# Remodelling an antibody Fv against a CMP/dCMP-type deaminase domain

The target is a CMP/dCMP-type deaminase domain-containing protein from a Candidatus Vogelbacteria bacterium.

Target sequence: MNTKRTFRELALDIGRRSPCKIQVGAVLSDRKGRVISWGWNHYDDAHKSTVHAEEYAFKRANPDRIKTGGITLTVAGSHCNNHTSVYSRPCIGRCLKLVLKHKIKIIEYTTREGGWEKITVSSIK

Starting Fv, with its heavy (HC) and light (LC) chains each numbered sequentially: VH: EVQLQQSGPELEKPGASVKISCMASGYTFTYYTMNWVKQSNGKSLEWIGNIDPGDGKTRYNQKFKDKATLTVDKSSSTAYMQLKSLTSEDSAVYYCARGDGDDPKNQALDYWGQGTSVTVSS VL: DIVMTQSPATLSVTPGDRVSLSCRASQSIDLYLHWYQQKSHESPRLLIKYALLSTIPSRFSGSGSGSDFTLSINSVEPEDVGVYYCQNSGGSVYTFGSGTKLEIK

This is the structural model for those sequences.
């Protein structure tokens, strides 16, 4: 019985909770490999807008655990109908600004080719 | 595994037209813009414009709007650039380059073709 | 058009050196700045996107925002010889700097 799960697999599973056509899941994890929080994209009726998976994960996170540093953001996107992979790099506007604000250094995300890309985020200064 | 294969070198006379092709493979052609870049004298890089293969919508650098025409053939995953009324100033290497698909206005060029040399002789 | 100014024009270094290449935009482009490497007889290759994002592992890192940007190479290797270009995507027309040529002494 295999019960181990990577953060990539967890992000995909979290994305299944999304009601959207493109399902996105996000997981924040610490350097000891423990989950801090997770989120999925959904519609915010109050603001008539989509909440991004990353935003939701940050909203649900304990800020004290984020401040410890060494945090990885893992983002997975797929089509709801056939589960094929979707490019899911955090958007420049809202999501990358949250990444910079919280000094997230490592991001990994799905590509449209069914693979993953892992990137380092440099500080602004 | 993303590859952009461009057509071969062109040698033309002034006033002629040339059509350069860029065949894409290893990704879904309609998900990413195709950009064209001119490199003069092995140094100066100039963005010519791009095309969205999904709907054929184009954007041009004003400098090239009357020189270049961008088209696509979705069935063959091929982008084309036609240069008309060639002069010696059009002699350069021309690249196709794939745009980042997550922001149609503000893109990095993440994969490049091998380049097509165009030489316009007197 | 947004003018991209790169300096120095040429940078001569010894393998193992830590180096920085500068790119300045004539007006703010937020994070919409990208860095490319072009080796002799090759096409440009994307190194850094959106000022700060690089593929792991990488000796290349980007910094800056607004109008002042830097590409850093933390330990230069002989294979890094080439010309480095910055590219603006924040304006209506994408524009490139004139490049910095990196040489080994």
């Amino acid at each position: 019985m295999n019960t181990k799960r990577t953060f990539r697999e967890l992000a995909l599973d979290i994305g299944r909770r999304s009601p959207c056509k493109i399902q996105v899941g996000a997981v924040l994890s610490d350097r000891k490999g423990r989950v801090i929080s997770w989120g999925w994209n959904h519609y915010d009726d109050a603001h008539k807008s989509t909440v991004h998976a990353e935003e939701y994960a940050f909203k649900r996170a304990n800020p004290d655990r984020i401040k410890t540093g060494g945090i990885t953001l893992t983002v997975a996107g797929s089509h709801c109908n056939n589960h094929t992979s979707v490019y899911s790099r955090p958007c420049i506007g809202r999501c990358l600004k949250l990444v910079l604000k919280h000094k997230i250094k490592i991001i990994e995300y799905t590509t449209r080719e069914g693979g993953w890309e892992k990137i380092t985020v440099s500080s602004i200064k | 595994e993303v590859q952009l294969q461009q057509s071969g070198p062109e040698l033309e006379k002034p006033g002629a037209s040339v059509k350069i092709s860029c065949m894409a493979s290893g990704y879904t052609f309609t998900y990413y813009t195709m950009n064209w870049v001119k490199q003069s004298n092995g140094k100066s890089l100039e963005w010519i414009g791009n095309i969205d293969p999904g709907d054929g919508k184009t954007r041009y650098n004003q400098k090239f709007k009357d020189k270049a025409t961008l088209t696509v053939d979705k069935s063959s995953s091929t982008a084309y650039m036609q240069l008309k009324s060639l002069t010696s100033e059009d002699s350069a290497v021309y690249y196709c380059a794939r745009g980042d698909g997550d922001d149609p206005k503000n893109q990095a060029l993440d994969y490049w073709g091998q380049g097509t040399s165009v030489t316009v002789s007197s | 058009d947004i003018v991209m100014t790169q300096s120095p024009a040429t940078l001569s270094v010894t393998p193992g050196d830590r180096v920085s290449l500068s790119c300045r935009a004539s007006q703010s482009i937020d994070l919409y700045l990208h860095w490319y490497q072009q080796k002799s007889h090759e096409s440009p290759r994307l190194l850094i996107k959106y000022a700060l994002l690089s593929t792991i592992p990488s000796r290349f890192s980007g910094s800056g925002s607004g109008s002042d940007f830097t590409l850093s190479i933390n330990s230069v290797e002989p294979e890094d010889v080439g010309v480095y270009y910055c590219q603006n995507s924040g304006g209506s027309v994408y524009t490139f700097g004139s490049g910095t040529k990196l040489e080994i002494k």

All structures and outcomes here are computed predictions, not measurements.

## Step 1: HC Y32F and LC L53Q

With HC Y32F and LC L53Q, the variant scores below the baseline, which is the starting Fv. HC Tyr32 in CDR-H1 rests against target Arg112, and LC Leu53 in CDR-L2 against target Ile119 and Val121. The variant has no reliable pose. Polar glutamine may suit that hydrophobic patch poorly, but the missing hydroxyl could also matter.

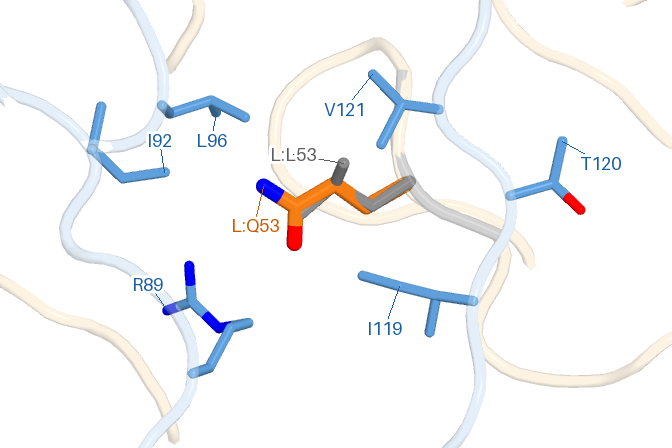
LC L53Q, overlaid on the baseline pose near target Ile119 and Val121, with the old side chain gray, the new one orange and target residues blue. Only one of the repeated predictions is pictured each time, with dashes for its possible hydrogen bonds; the discussion ignores those that don't recur across predictions.

## Step 2: HC Y31E and HC Y32R

The pair HC Y31E and HC Y32R scores below the baseline. Both tyrosines lie against Arg112 in a target loop. Flexible, charged side chains may be poor substitutes for rings there, though the model cannot place this variant with confidence.

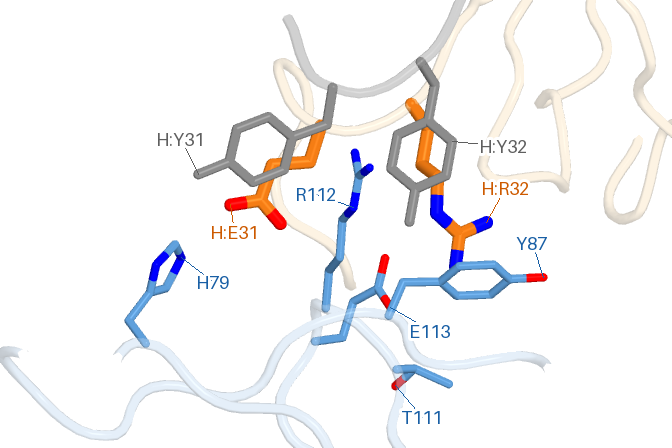
HC Y31E and HC Y32R near target Arg112 and Glu113.

## Step 3: HC D102W and LC Y32M

Combining HC D102W with LC Y32M gives a design that scores below the baseline. HC Asp102 in CDR-H3 touches target Tyr87, while LC Tyr32 in CDR-L1 covers target Ile92. One replacement adds bulk and the other removes a ring, and the uncertain pose cannot tell us which matters.

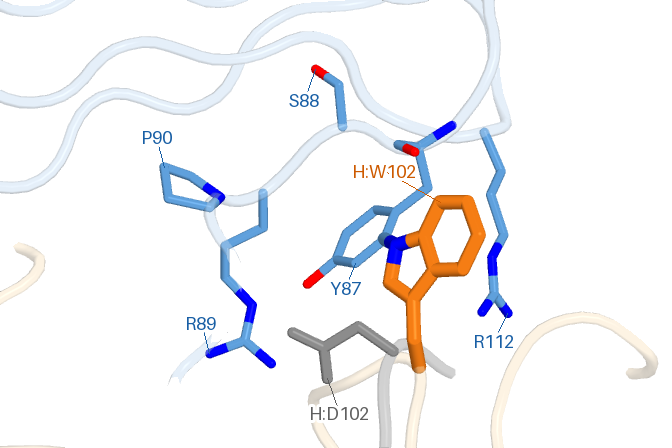
HC D102W near target Tyr87 and Arg89.

## Step 4: HC Y31T and HC Y32E

HC Y31T with HC Y32E also scores below the baseline. Glutamate might pair with target Arg112, but no dependable pose emerges. As in step 2, both rings are gone, which hints that this loop prefers aromatic packing.

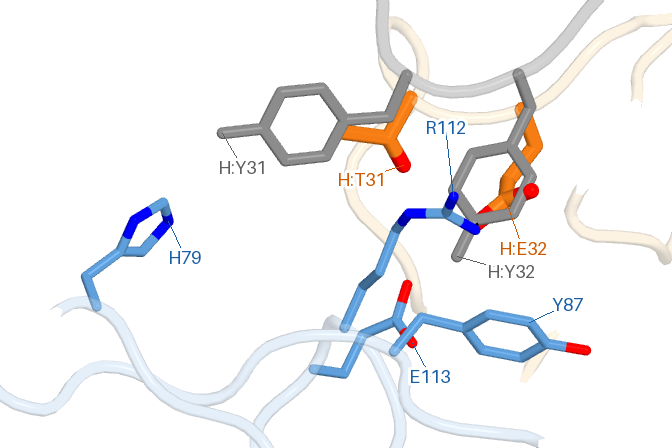
HC Y31T and HC Y32E near target Arg112 and Glu113.

## Step 5: HC D100W and LC D30E

A variant carrying HC D100W and LC D30E scores below the baseline. The original aspartates only graze target Tyr87 and Lys97, respectively. Such light contacts do not explain why the pose becomes uncertain, although tryptophan may be hard to fit into CDR-H3.

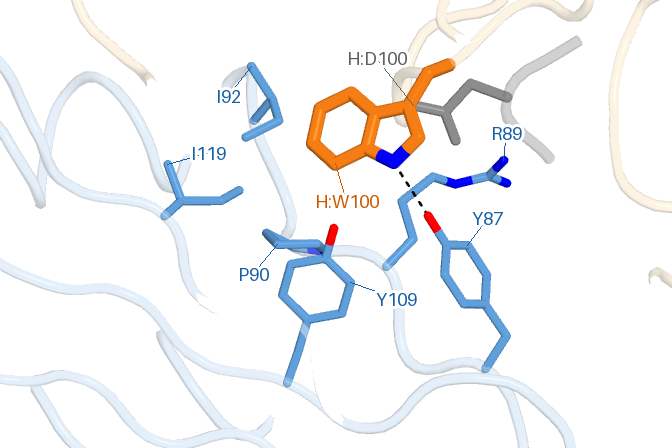
HC D100W near target Tyr87 and Arg89.

## Step 6: HC Y32K and LC T55G

Introducing HC Y32K and LC T55G drops the score below the baseline. LC Thr55 skims the target strand around Glu117 to Ile119. Glycine could loosen CDR-L2, and lysine could be repelled by target Arg112, where HC Tyr32 packs. Without a trustworthy pose, both ideas remain guesses.

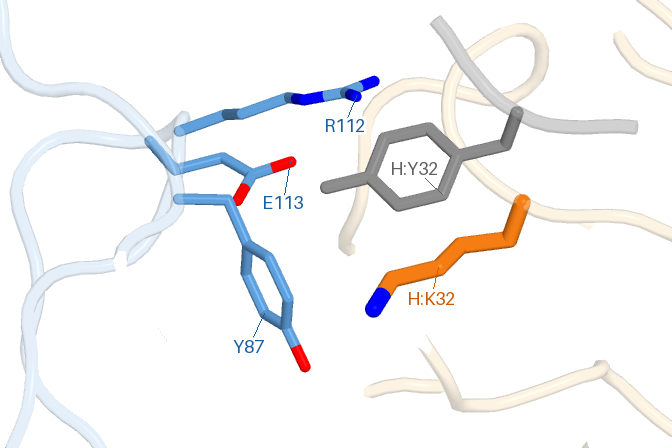
HC Y32K near target Arg112 and Glu113.

## Step 7: HC D100N and LC L31Q

Together, HC D100N and LC L31Q score below the baseline. HC Asp100 brushes target Tyr87, and LC Leu31 brushes Leu96 on a target helix. The variant is not reliably placed, and a polar amide may be a poor neighbour for that leucine.

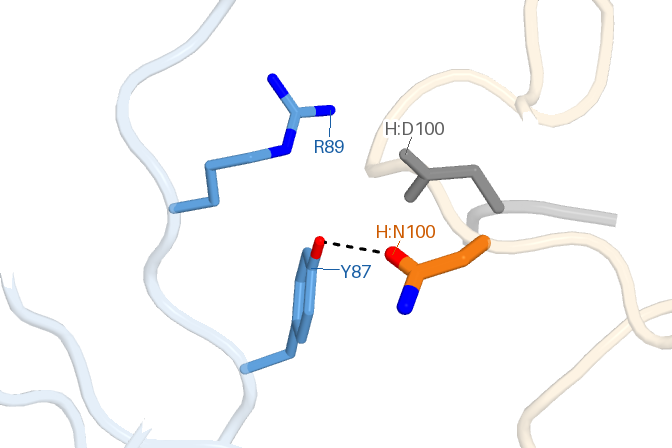
HC D100N near target Tyr87 and Arg89.

## Step 8: HC D100N and LC T55R

Paired with LC T55R, HC D100N scores level with the baseline, which stays unchanged. HC Asn100 grazes target Tyr87 as the aspartate does. LC Arg55 turns a glancing contact into a salt bridge with target Glu117, without net gain. Asparagine is tolerated here, so suspicion for step 7 shifts toward LC L31Q.

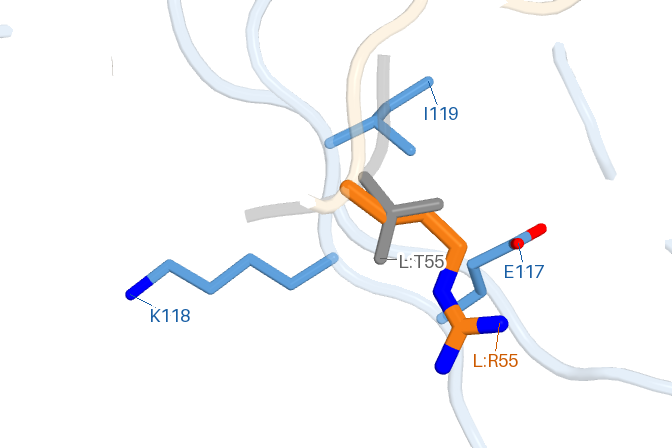
LC T55R near target Glu117, Lys118 and Ile119.

## Step 9: HC Y32H and LC K49Y

The replacements HC Y32H and LC K49Y score below the baseline, with the pose unresolved. Framework residue LC Lys49 hydrogen-bonds to target Tyr87 and Tyr109 and forms a salt bridge with Glu117. Tyrosine cannot supply that charge, a plausible cost, though histidine also alters the ring facing target Arg112.

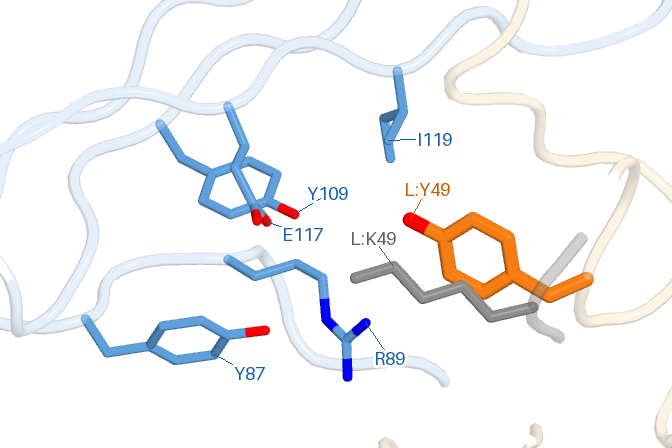
LC K49Y near target Tyr87, Tyr109 and Glu117.

## Step 10: HC D102W and LC Y50E

HC D102W, now with LC Y50E, scores below the baseline. LC Tyr50 in CDR-L2 lies across target Arg89 and Ile92, and glutamate could complement the arginine but would cover the isoleucine poorly. The pose is again uncertain, and the tryptophan beside target Tyr87, shared with step 3, is equally suspect.

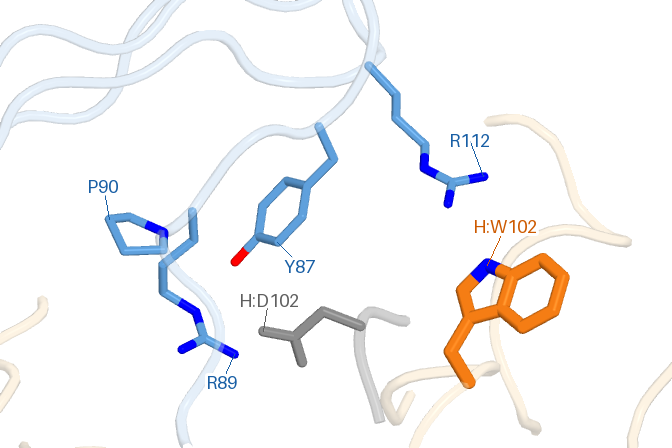
HC D102W, overlaid on the baseline pose near target Tyr87 and Arg89.

## Step 11: HC Y31F and LC L52V

With HC Y31F and LC L52V, the design scores far above the baseline and takes its place. HC Phe31 still packs against target Arg112 and adds a backbone hydrogen bond to it. LC Val52 keeps target Leu100, trades side-chain packing on Ser122 and Ile124 for Leu96, and gains hydrogen bonding to Ser122.

LC Leu31 now settles onto target Leu96 and Leu100, and LC Leu53 exchanges Val121 for Leu96, while HC Tyr32 leaves Arg112. The smaller valine may let the LC sit closer to the helix, but neither replacement is tested alone.

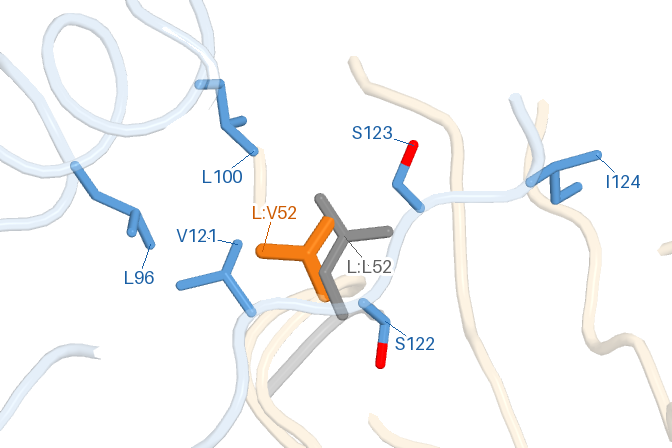
LC L52V near target Leu96, Leu100 and Ser122.

## Step 12: LC S54D and LC T55V

Adding LC S54D and LC T55V lifts the score above the baseline, and both are kept. LC Asp54 retains the main-chain pairing with target Thr120, packs against Thr120 and Ser122, and hydrogen-bonds to Ser122. Position 55 makes no lasting contact before or after, so the aspartate is the likelier contributor. HC Phe31 picks up target Glu113 but loses its hydrogen bond to Arg112.

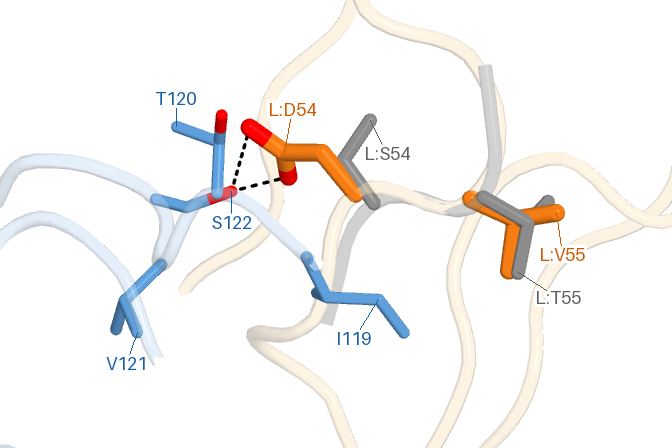
LC S54D and LC T55V near target Thr120 and Ser122.

## Step 13: LC L53F

On its own, LC L53F scores far below the baseline. Leucine sits against Ile107 and Ile119 on the target's strands, and phenylalanine keeps both while reaching Arg89, Leu96 and Val121. Despite these extra contacts, the ring may be too large or rigid for the site.

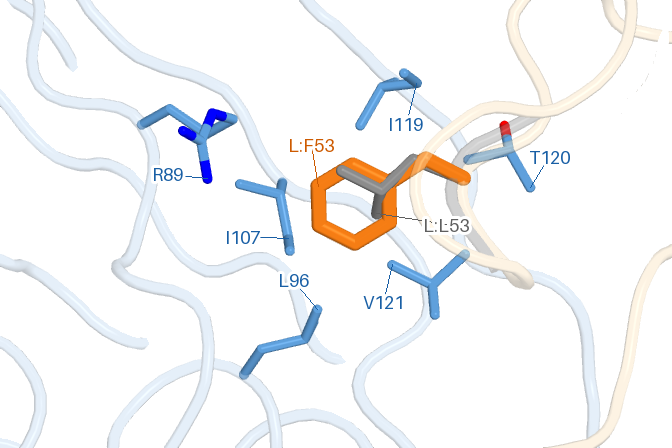
LC L53F near target Leu96, Ile107, Ile119 and Val121.

## Step 14: HC D110R

The single replacement HC D110R scores above the baseline and is carried forward. Neither side chain at this CDR-H3 position touches the target consistently, although HC Tyr32 gains a hydrogen bond to target Glu113. The effect may be indirect, through loop shape or a charge better suited to the acidic Glu113 and Glu117.

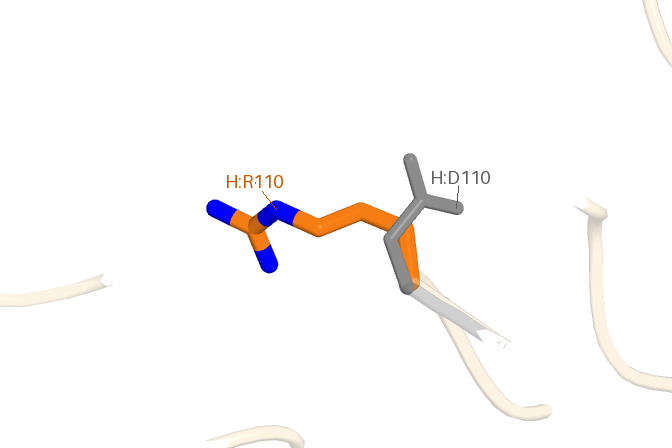
HC D110R, with no target residue close enough to be drawn.

## Step 15: HC F31Y and LC D54S

Restoring two original residues, HC F31Y and LC D54S, brings the score below the baseline. HC Tyr31 packs on target Arg112 and Glu113 just as phenylalanine does, but HC Tyr32 loses Glu113. LC Ser54 keeps only its main-chain bond to target Thr120, giving up the packing and the bond to Ser122. Either loss could be responsible.

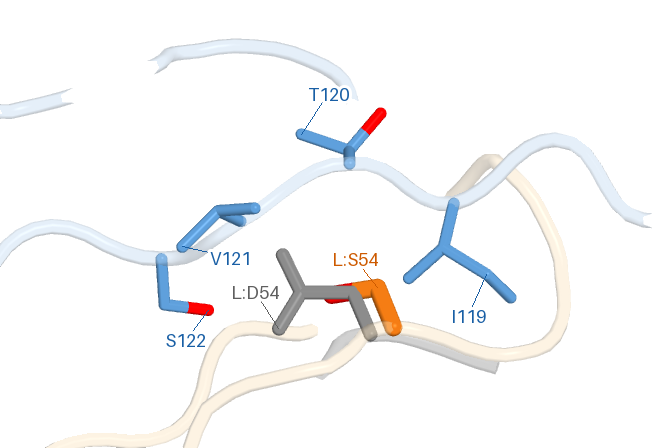
LC D54S near target Thr120 and Ser122.

## Step 16: HC G101D and LC D54Q

HC G101D and LC D54Q score above the baseline, and the variant becomes the new one. HC Gly101 hardly reaches target Tyr87, whereas aspartate packs against it, makes a backbone hydrogen bond with it and also bonds to the main chain of Arg112. LC Gln54 preserves the hydrogen bonds to target Thr120 and Ser122, so a charge seems unnecessary there. LC Leu53 regains target Val121. The new CDR-H3 contacts may explain the gain, though the replacements are not separated.

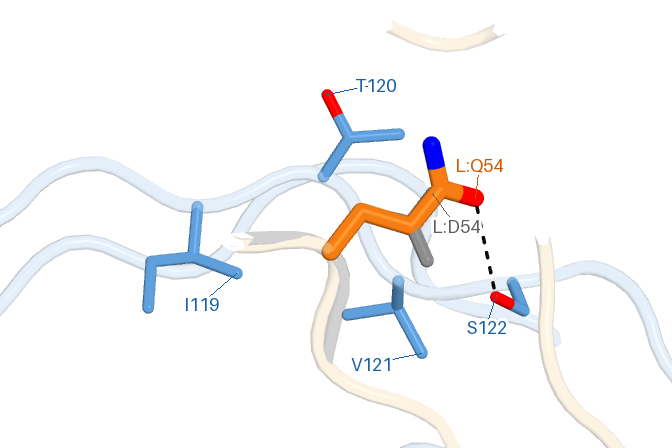
LC D54Q near target Thr120 and Ser122.

## Step 17: HC R110I and LC L53V

The combination of HC R110I and LC L53V scores far below the baseline. In the current baseline, HC Arg110 forms a salt bridge with target Glu117, and LC Leu53 nestles against Ile107, Ile119 and Val121. Isoleucine removes the charge and valine shortens the hydrophobic reach, and either could explain why no convincing pose remains.

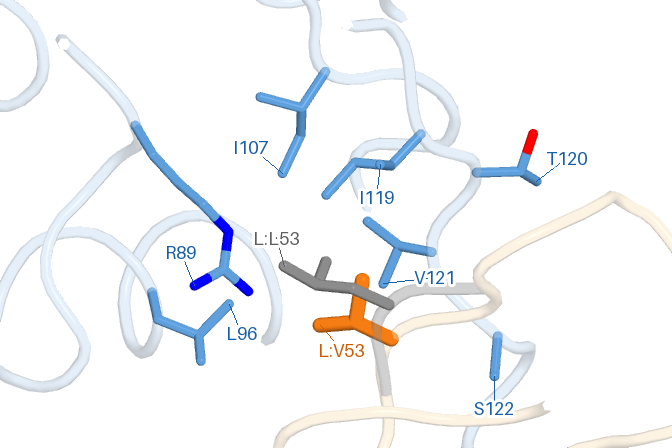
LC L53V near target Ile107, Ile119 and Val121.

## The resulting design

The best design comes from step 16 and scores far above the start, with a confidently predicted interface. It carries HC Y31F, G101D and D110R, and LC L52V, S54Q and T55V.

Final sequence: VH: EVQLQQSGPELEKPGASVKISCMASGYTFTFYTMNWVKQSNGKSLEWIGNIDPGDGKTRYNQKFKDKATLTVDKSSSTAYMQLKSLTSEDSAVYYCARGDDDDPKNQALRYWGQGTSVTVSS VL: DIVMTQSPATLSVTPGDRVSLSCRASQSIDLYLHWYQQKSHESPRLLIKYAVLQVIPSRFSGSGSGSDFTLSINSVEPEDVGVYYCQNSGGSVYTFGSGTKLEIK

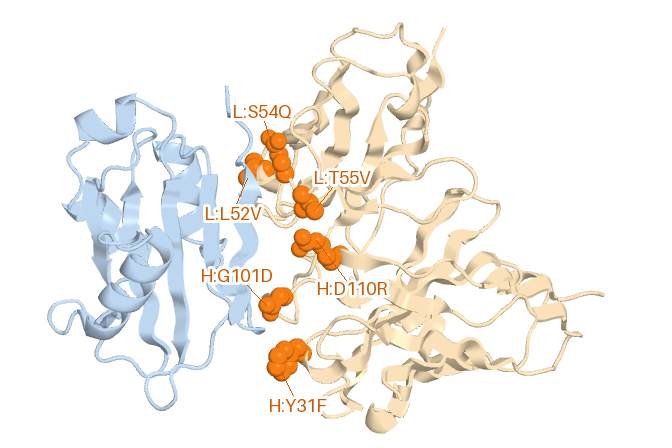
The final complex, with the target pale blue, the binder pale orange and side chains that differ from the start as orange spheres.

## What this target wants from a binder

The predictions favor a CDR-L2 that pairs its main chain with target Thr120 and Ser122 and presents modestly sized aliphatic side chains. LC Val52 and Leu31 meet the helix at Leu100, and LC Leu53 fits against Ile107, Ile119 and Val121. LC position 54 appears to need a polar side chain that reaches Ser122, such as aspartate or glutamine.

Around this core, the models favor aromatic rings: LC Tyr32 and Tyr50 over target Ile92, and HC Phe31 and Tyr32 against the Arg112–Glu113 loop. HC Asp101 ties together target Tyr87 and Arg112. Complementary charges complete the interface, with LC Lys49 and HC Arg110 on target Glu117, HC Asp102 on Arg89 and LC Asp30 on Lys97. HC Asp100 remains close to the like charge of Glu117.

The clearest thing to avoid is phenylalanine at LC position 53. Paired replacements give weaker warnings against glutamine or valine there, tryptophan at HC 100 or 102, and removing the CDR-H1 rings or the charges facing Glu117. More contacts alone do not ensure better predicted binding.